The target was the copper type II ascorbate-dependent monooxygenase C-terminal domain-containing protein from the PVC group.

Target sequence: MGLVFAKDKPQYEVRTVGVAHMGISIPPHTAAHVETKTQRVPFDIPIMGFMPHMHIRGAAFKYEAIDESGKSEILLDIPRYDFNWQLNYSYKTPKLVPRGSTIKVTAVYNNSEGNAANPDPGKRVKWGPQTIDEMMIGYVEYFVPLTEPKVEAK

Starting minibinder sequence: QNYEIEVEPYTEYDEFGRLVDKTRVRIRDEDGEELILVFRGMEKALFLTPEMLARIFRSFKQLGMI

Predicted starting complex, target first:
Amino acid sequence: MGLVFAKDKPQYEVRTVGVAHMGISIPPHTAAHVETKTQRVPFDIPIMGFMPHMHIRGAAFKYEAIDESGKSEILLDIPRYDFNWQLNYSYKTPKLVPRGSTIKVTAVYNNSEGNAANPDPGKRVKWGPQTIDEMMIGYVEYFVPLTEPKVEAK
Amino acid sequence: QNYEIEVEPYTEYDEFGRLVDKTRVRIRDEDGEELILVFRGMEKALFLTPEMLARIFRSFKQLGMI
Repeated sequence: MGLVFAKDKPQYEVRTVGVAHMGISIPPHTAAHVETKTQRVPFDIPIMGFMPHMHIRGAAFKYEAIDESGKSEILLDIPRYDFNWQLNYSYKTPKLVPRGSTIKVTAVYNNSEGNAANPDPGKRVKWGPQTIDEMMIGYVEYFVPLTEPKVEAK
Repeated sequence: QNYEIEVEPYTEYDEFGRLVDKTRVRIRDEDGEELILVFRGMEKALFLTPEMLARIFRSFKQLGMI
């Protein structure tokens, strides 16, 4: 190529997307009910961080990146989730997840008598806005380009 | 390793015509290379220290994003 055009200065917006499973159905009297949800990654994304979100039955939450060969990498594993201490989990260095990967979130719910926060272990619990309902949202903070990438030189 | 960091709150209309508060953070290294990060609102920008912004800048450079 005989000409190289200058680009605008690199500019990225920090965005949040929720990998949400609105179809969760948590049976009564169940100490460790598992729900999963996946999201295809449509372009290389640099991930800044995560915020897992469940309600009072939320017991554990995990994010994985699955490459196109099916190989899994744990991005964040929260083995003891606490609704009252919901945390943002930021990388020291942004984590690049290549396009074509799949983000998988896994939630574990304790809808048993053994959960002291549980108001009704005999009730099947579904998605809803109140703390006595449940939610499953794997929030992901990531960077999105707002300008053209660098022009390759030949 | 010295970085110049500028933080500028501003407002713009989104694609749905709604007024959105944003924060622009400019990070510039000693060689004049620059990275611009745009945040919704101010909250996240307030939690990013100069050291964290420098790490993001270096990572973007290493990944070929700047």

All structures and binding outcomes were predicted from modelled interfaces, and none was measured.

Relative to the starting design, L37->F/K44->W/L63->W was predicted to bind far better. At binder position 37, leucine had touched the target's F143, whereas phenylalanine also reached Y12 and V14. W44, in the first helix, kept the lysine's packing against target M48 and exchanged its salt bridge to E141 for packing and a hydrogen bond. W63, in the second helix, extended the leucine's contact with target L96 to P46 and P94. The pose shifted, loosening the hold on target P10 and L146. Greater burial of nonpolar surface probably outweighed this, though no single substitution could be credited. This design became the incumbent.

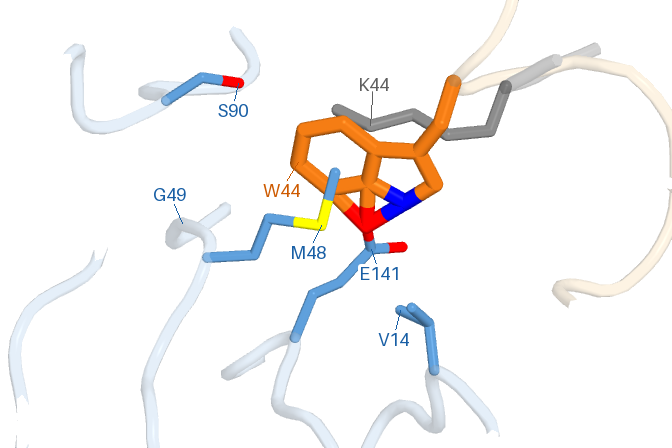
K44->W is shown with target M48, S90 and E141, with the old side chain gray, the new one orange and target residues blue. Throughout, dashed lines are the polar contacts of just the one model drawn; the text follows the consensus of the predictions, so the two can differ.

The predicted outcome of V38->I/L46->Q/M65->L was a large loss in engagement of the target. I38, in the binder's third strand, kept its backbone hydrogen bonds to target Y12 and V14 and reached L146. Q46 only grazed target M51, and L65 exchanged the methionine's contact with target P46 for F143. In the shifted pose, binder I36 lost its backbone hydrogen bond to Y12, F37 left F143 and I56 left P94. This loosening may have explained the loss, and the incumbent stayed.

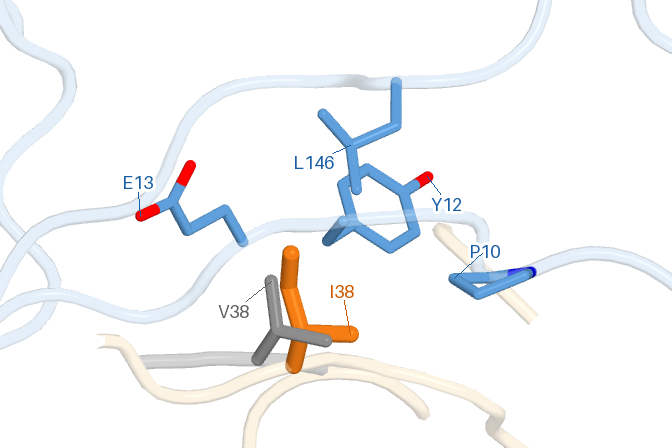
V38->I is shown with target P10, Y12, E13 and L146, the old binder laid onto the new pose.

The R24->G/E34->I/V38->I variant was computed to underperform the incumbent by a wide margin, and it could not be placed reliably on the target. Binder R24 had only brushed target D8, and E34 had brushed K7 and Q11, so the old contacts explained little. Glycine generally destabilizes a β-strand, and may have weakened the binder's sheet at position 24.

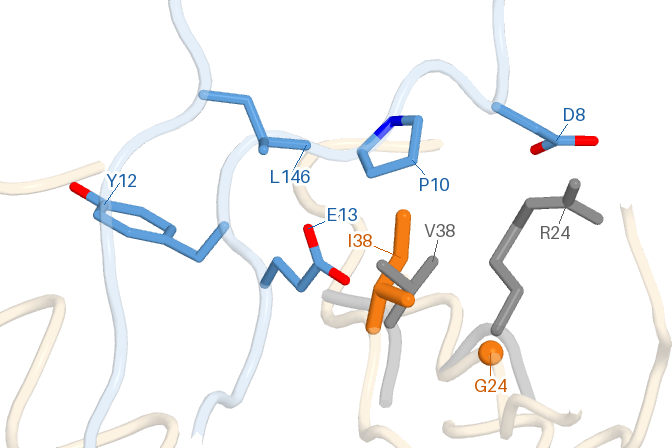
V38->I and R24->G are shown with target D8, P10, Y12 and E13, the variant laid onto the earlier design's pose.

For E34->Y/S59->M/M65->V, the prediction was much poorer binding, with no dependable pose. Binder E34 had been peripheral, and S59 had lain lightly against target T93 and P94. M65 had packed against target Y12 and P46, a reach that the short, branched valine might not have matched.

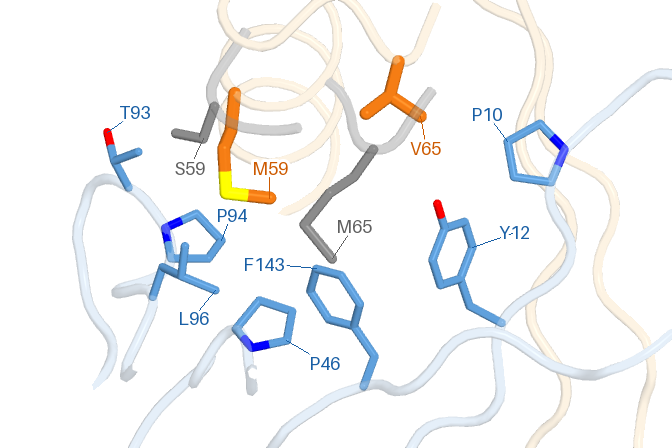
M65->V and S59->M are shown with target Y12, P46, T93 and P94.

Variant W44->Y/S59->V/W63->Y showed a large loss in predicted affinity and gave no credible complex. The binder's W44 had covered target M48 and E141, and its W63 had covered P46, P94 and L96. Tyrosine kept both positions aromatic but offered a smaller ring and a polar hydroxyl. Valine at 59 was also less suited to a helix than most nonpolar residues.

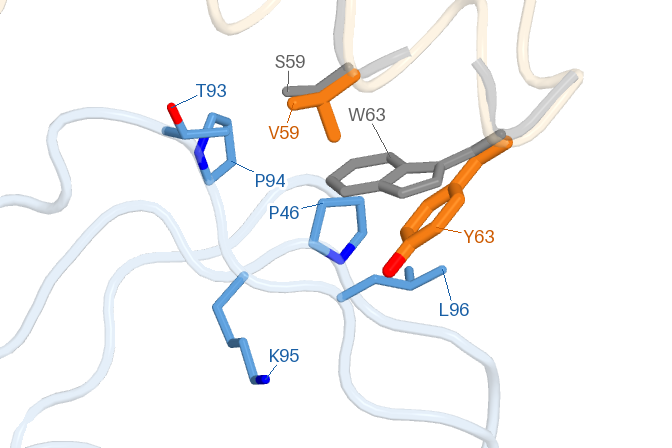
W63->Y and S59->V are shown with target P46, T93, P94 and L96, the variant laid onto the earlier design's pose.

Relative to the incumbent, F37->L/W44->M/F60->L was expected to bind far worse, and its placement was uncertain. Binder F37 and F60 had both packed against target Y12 and F143, so that aromatic patch lost its ring partners together. Methionine at 44 also could not replace the tryptophan's hydrogen bond to target E141.

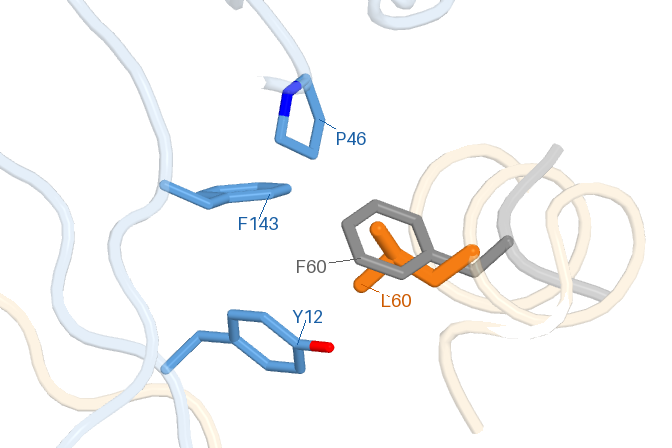
F60->L is shown with target Y12, P46 and F143.

The modelled outcome of R55->E/I56->V/F60->V was a large loss, with no reliable binding mode. In the second helix, I56 had packed against target M48, P94 and F143, and F60 against Y12, P46 and F143. Valines probably left this surface underfilled. Glutamate at 55 might have complemented target K92, which the arginine had lain against, but no net benefit appeared.

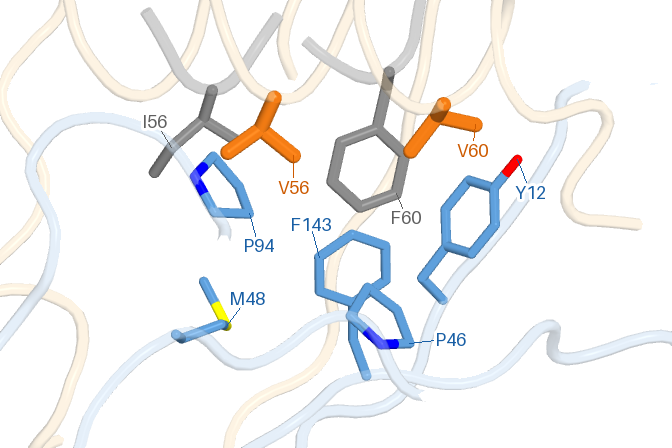
I56->V and F60->V are shown with target Y12, P46, M48, P94 and F143.

The K22->E/F39->Y/I56->L variant fell far short of the incumbent in predicted binding and lacked a trustworthy pose. Binder K22 had formed a salt bridge with target E13, which glutamate would be expected to repel. Y39 added a hydroxyl to a ring that had rested on target V14, and L56 changed the branching of a side chain fitted against M48, P94 and F143.

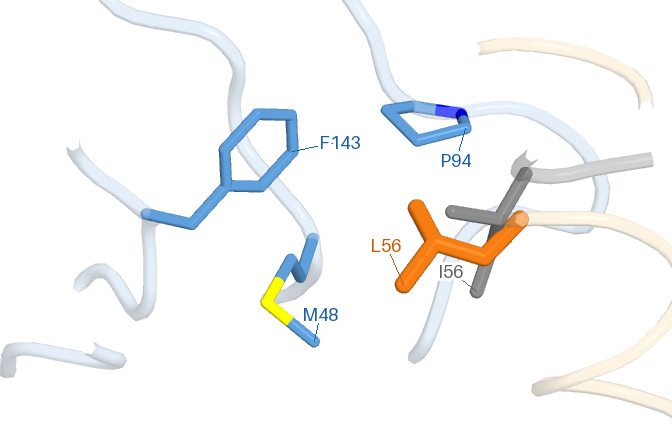
I56->L is shown with target M48, P94 and F143.

For R24->E/F39->T/E43->Q, the computed result was much poorer binding. Binder E24 packed against target P10 where the arginine had grazed D8, and Q43 removed a negative charge from beside target E141. T39, however, kept little of the phenylalanine's contact with V14. The pose shifted, drawing binder I56 off P94 and W63 off P46 and L96, and bringing binder E34 near the like-charged D8. The lost packing seemingly outweighed a new salt bridge from binder R40 to E13.

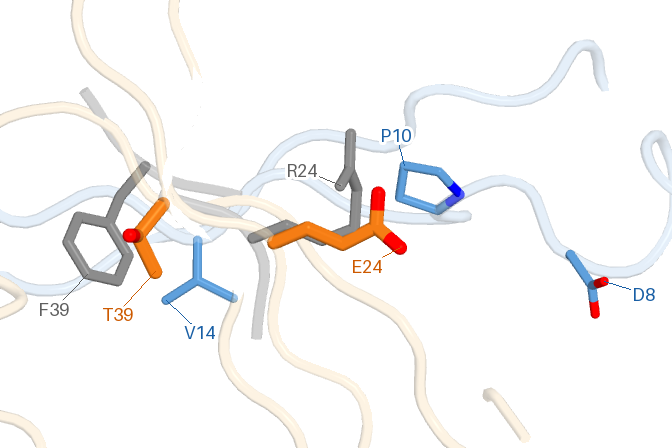
R24->E and F39->T are shown with target D8, P10 and V14, the old binder laid onto the new pose.

Variant F37->L/V38->I/W44->R showed a gain in predicted affinity. The binder's R44 kept the packing against target M48 and E141, formed a salt bridge with E141 and hydrogen-bonded to S90. Arginine suited this mixed surface, with an aliphatic stem for the methionine and a charged tip for the polar groups. L37 retained only target F143, while I38 kept its backbone pairing and packed against Q11, E13 and L146. Binder I36 regained its backbone hydrogen bond to P10, I66 returned to P10, and E34 settled against K9. F37->L and V38->I had each appeared in losing designs, so their value may have depended on their partners. The combination became the incumbent.

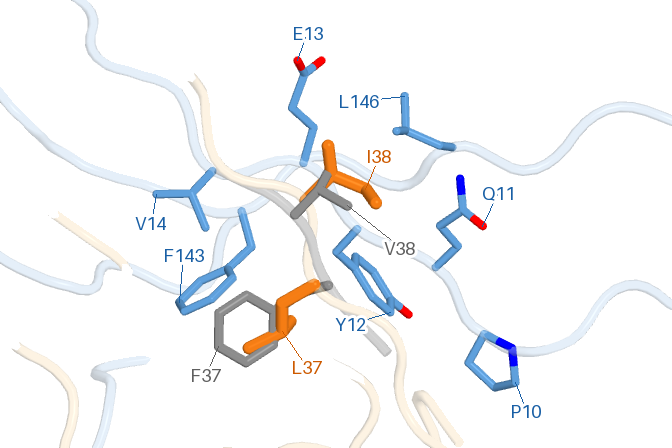
V38->I and F37->L are shown with target Q11, Y12, E13, F143 and L146.

Relative to this incumbent, T11->E/L46->Q/M65->L was predicted to bind worse. Binder positions 11 and 46 made no lasting contact with the target before or after. L65 kept the backbone hydrogen bond to target Y12 but lost P46, as it had in the earlier design containing it. That loss was the most visible explanation, though L46->Q was present both times and an indirect effect remained possible.

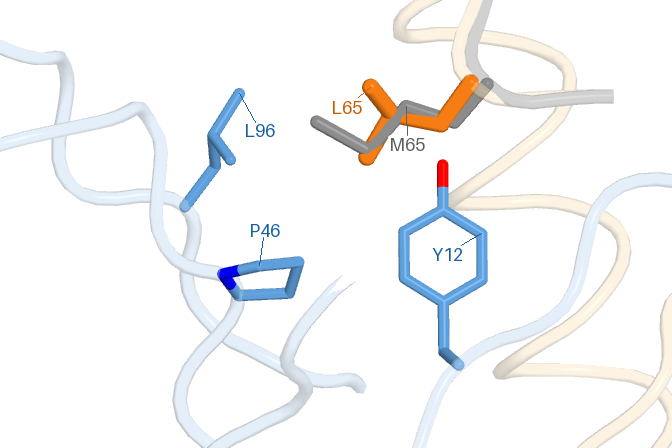
M65->L is shown with target Y12, P46 and L96.

The predicted outcome of I36->R/L37->Y/I56->S was a large loss, and no convincing complex emerged. Binder I36 had paired with the backbone of target P10 and Y12 while packing against K9 and Q11, so arginine would have brought like charge toward K9. L37 and I56 had both covered target F143, a nonpolar surface probably ill served by a tyrosine hydroxyl and a small, polar serine.

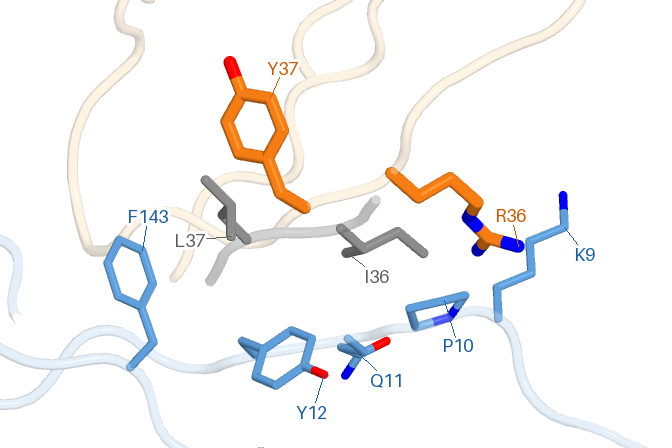
I36->R and L37->Y are shown with target K9, Q11, Y12 and F143, the variant laid onto the earlier design's pose.

The K22->M/E34->A/R44->H variant was modelled to underperform the incumbent greatly. Binder M22 gave up the salt bridge to target E13, and A34 left K9 and only skimmed Q11. H44 lay against target T16, away from the arginine's partners M48, S90 and E141. The binder adopted a different pose, possibly because the charge pairs that oriented it were gone.

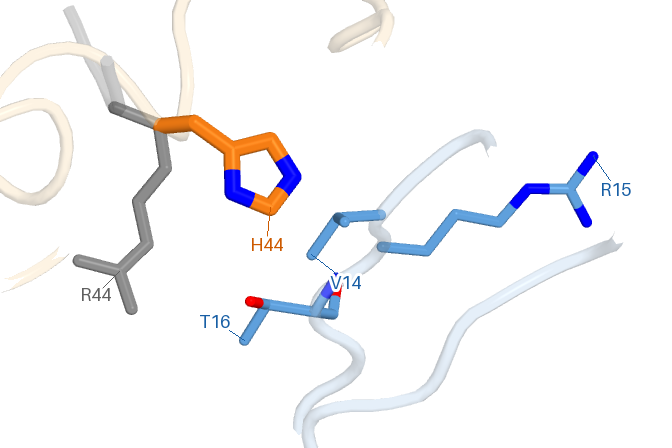
R44->H is shown with target V14, R15 and T16, the old binder laid onto the new pose.

For E4->R/S59->I/W63->L, the prediction was much poorer binding. Binder position 4 stayed clear of the target, and I59 added target T93 to the serine's contact with P94. L63 held none of the tryptophan's contacts with P46, P94 and L96. Although binder F60 gained P94 and M65 gained Y12, uncovering this patch was the likeliest cause.

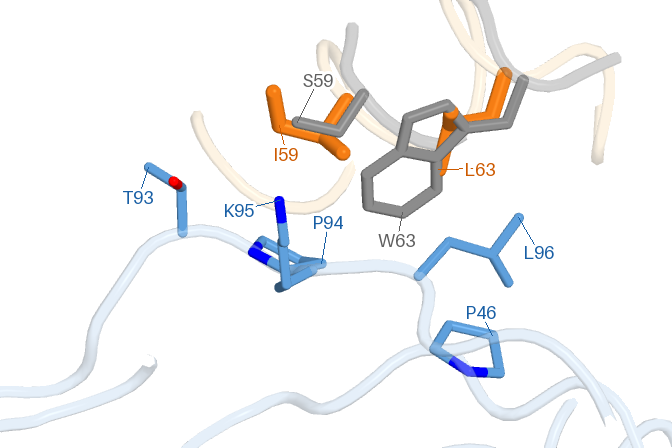
W63->L and S59->I are shown with target P46, T93, P94 and L96.

Variant E34->D/R44->H/R55->H showed a loss in computed affinity. Binder D34 added a salt bridge to target K9, and H55 preserved the packing against K92. H44 still packed against and hydrogen-bonded to target E141, but lost the salt bridge and the contacts with M48 and S90. Histidine, shorter and largely neutral, appeared unable to span the site as arginine had.

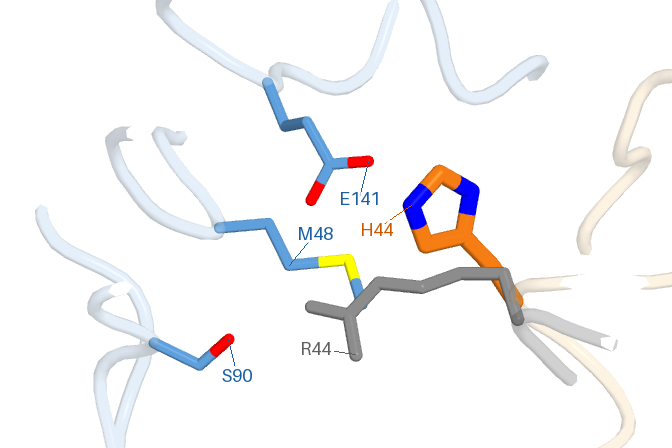
R44->H is shown with target M48, S90 and E141.

Relative to the incumbent, I36->V/R44->M/W63->F was expected to bind far worse. Binder V36 kept its backbone pairing but no longer reached target K9. M44 retained only target M48, without the polar bonds to S90 and E141, and F63 retained only L96. Binder I38 also left L146, and binder L48 left target M48. These conservative-looking changes in shape and larger change in charge probably added up to a looser interface.

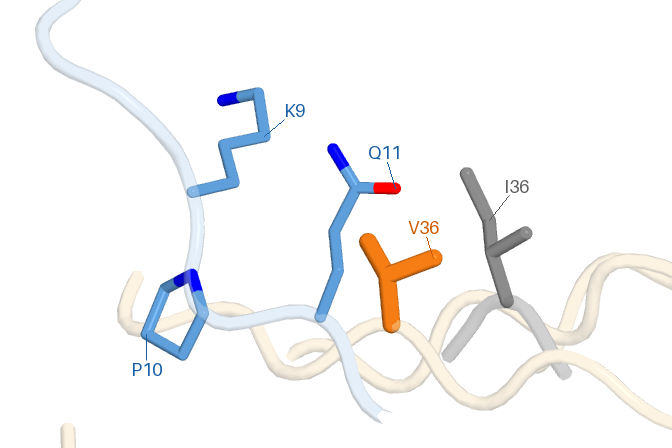
I36->V is shown with target K9, P10 and Q11.

The best design overall was therefore the one produced by F37->L/V38->I/W44->R. It differed from the start by V38->I/K44->R/L63->W, had a confidently modelled interface and was predicted to bind far better than the starting design.

Final sequence: QNYEIEVEPYTEYDEFGRLVDKTRVRIRDEDGEELILIFRGMERALFLTPEMLARIFRSFKQWGMI

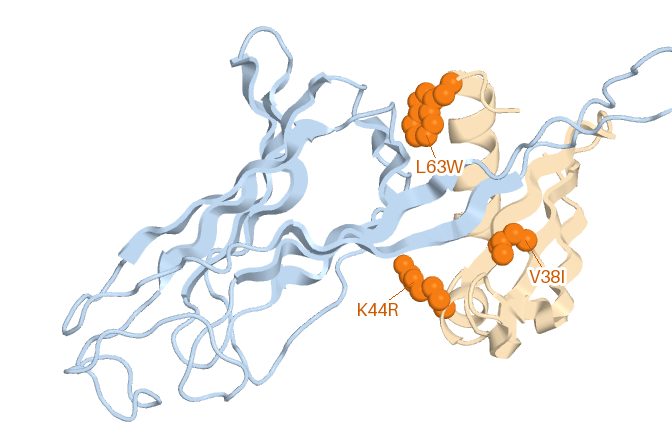
The whole final complex is shown with the target pale blue, the binder pale orange and the side chains that differ from the start as orange spheres.

Taken together, the predictions favored a binder strand paired with the backbone of target P10, Y12 and V14, with isoleucines at 36 and 38, leucine or phenylalanine at 37 against F143, and phenylalanine at 39 against V14. They favored bulky nonpolar coverage of target Y12, P46, P94, L96 and F143, supplied by binder I56, F60, W63 and M65. At binder position 44 they favored a long side chain able both to pack on target M48 and to bond with E141, with arginine, which also reached S90, in the best design. Binder K22 supplied a complementary charge for target E13.

Because substitutions were always tested in groups, these preferences remained inferences. The patterns to avoid were smaller or more polar side chains at binder positions 39, 56, 60 and 63, leucine or valine at 65, histidine, methionine or tyrosine at 44, and removal or reversal of the charge facing target E13.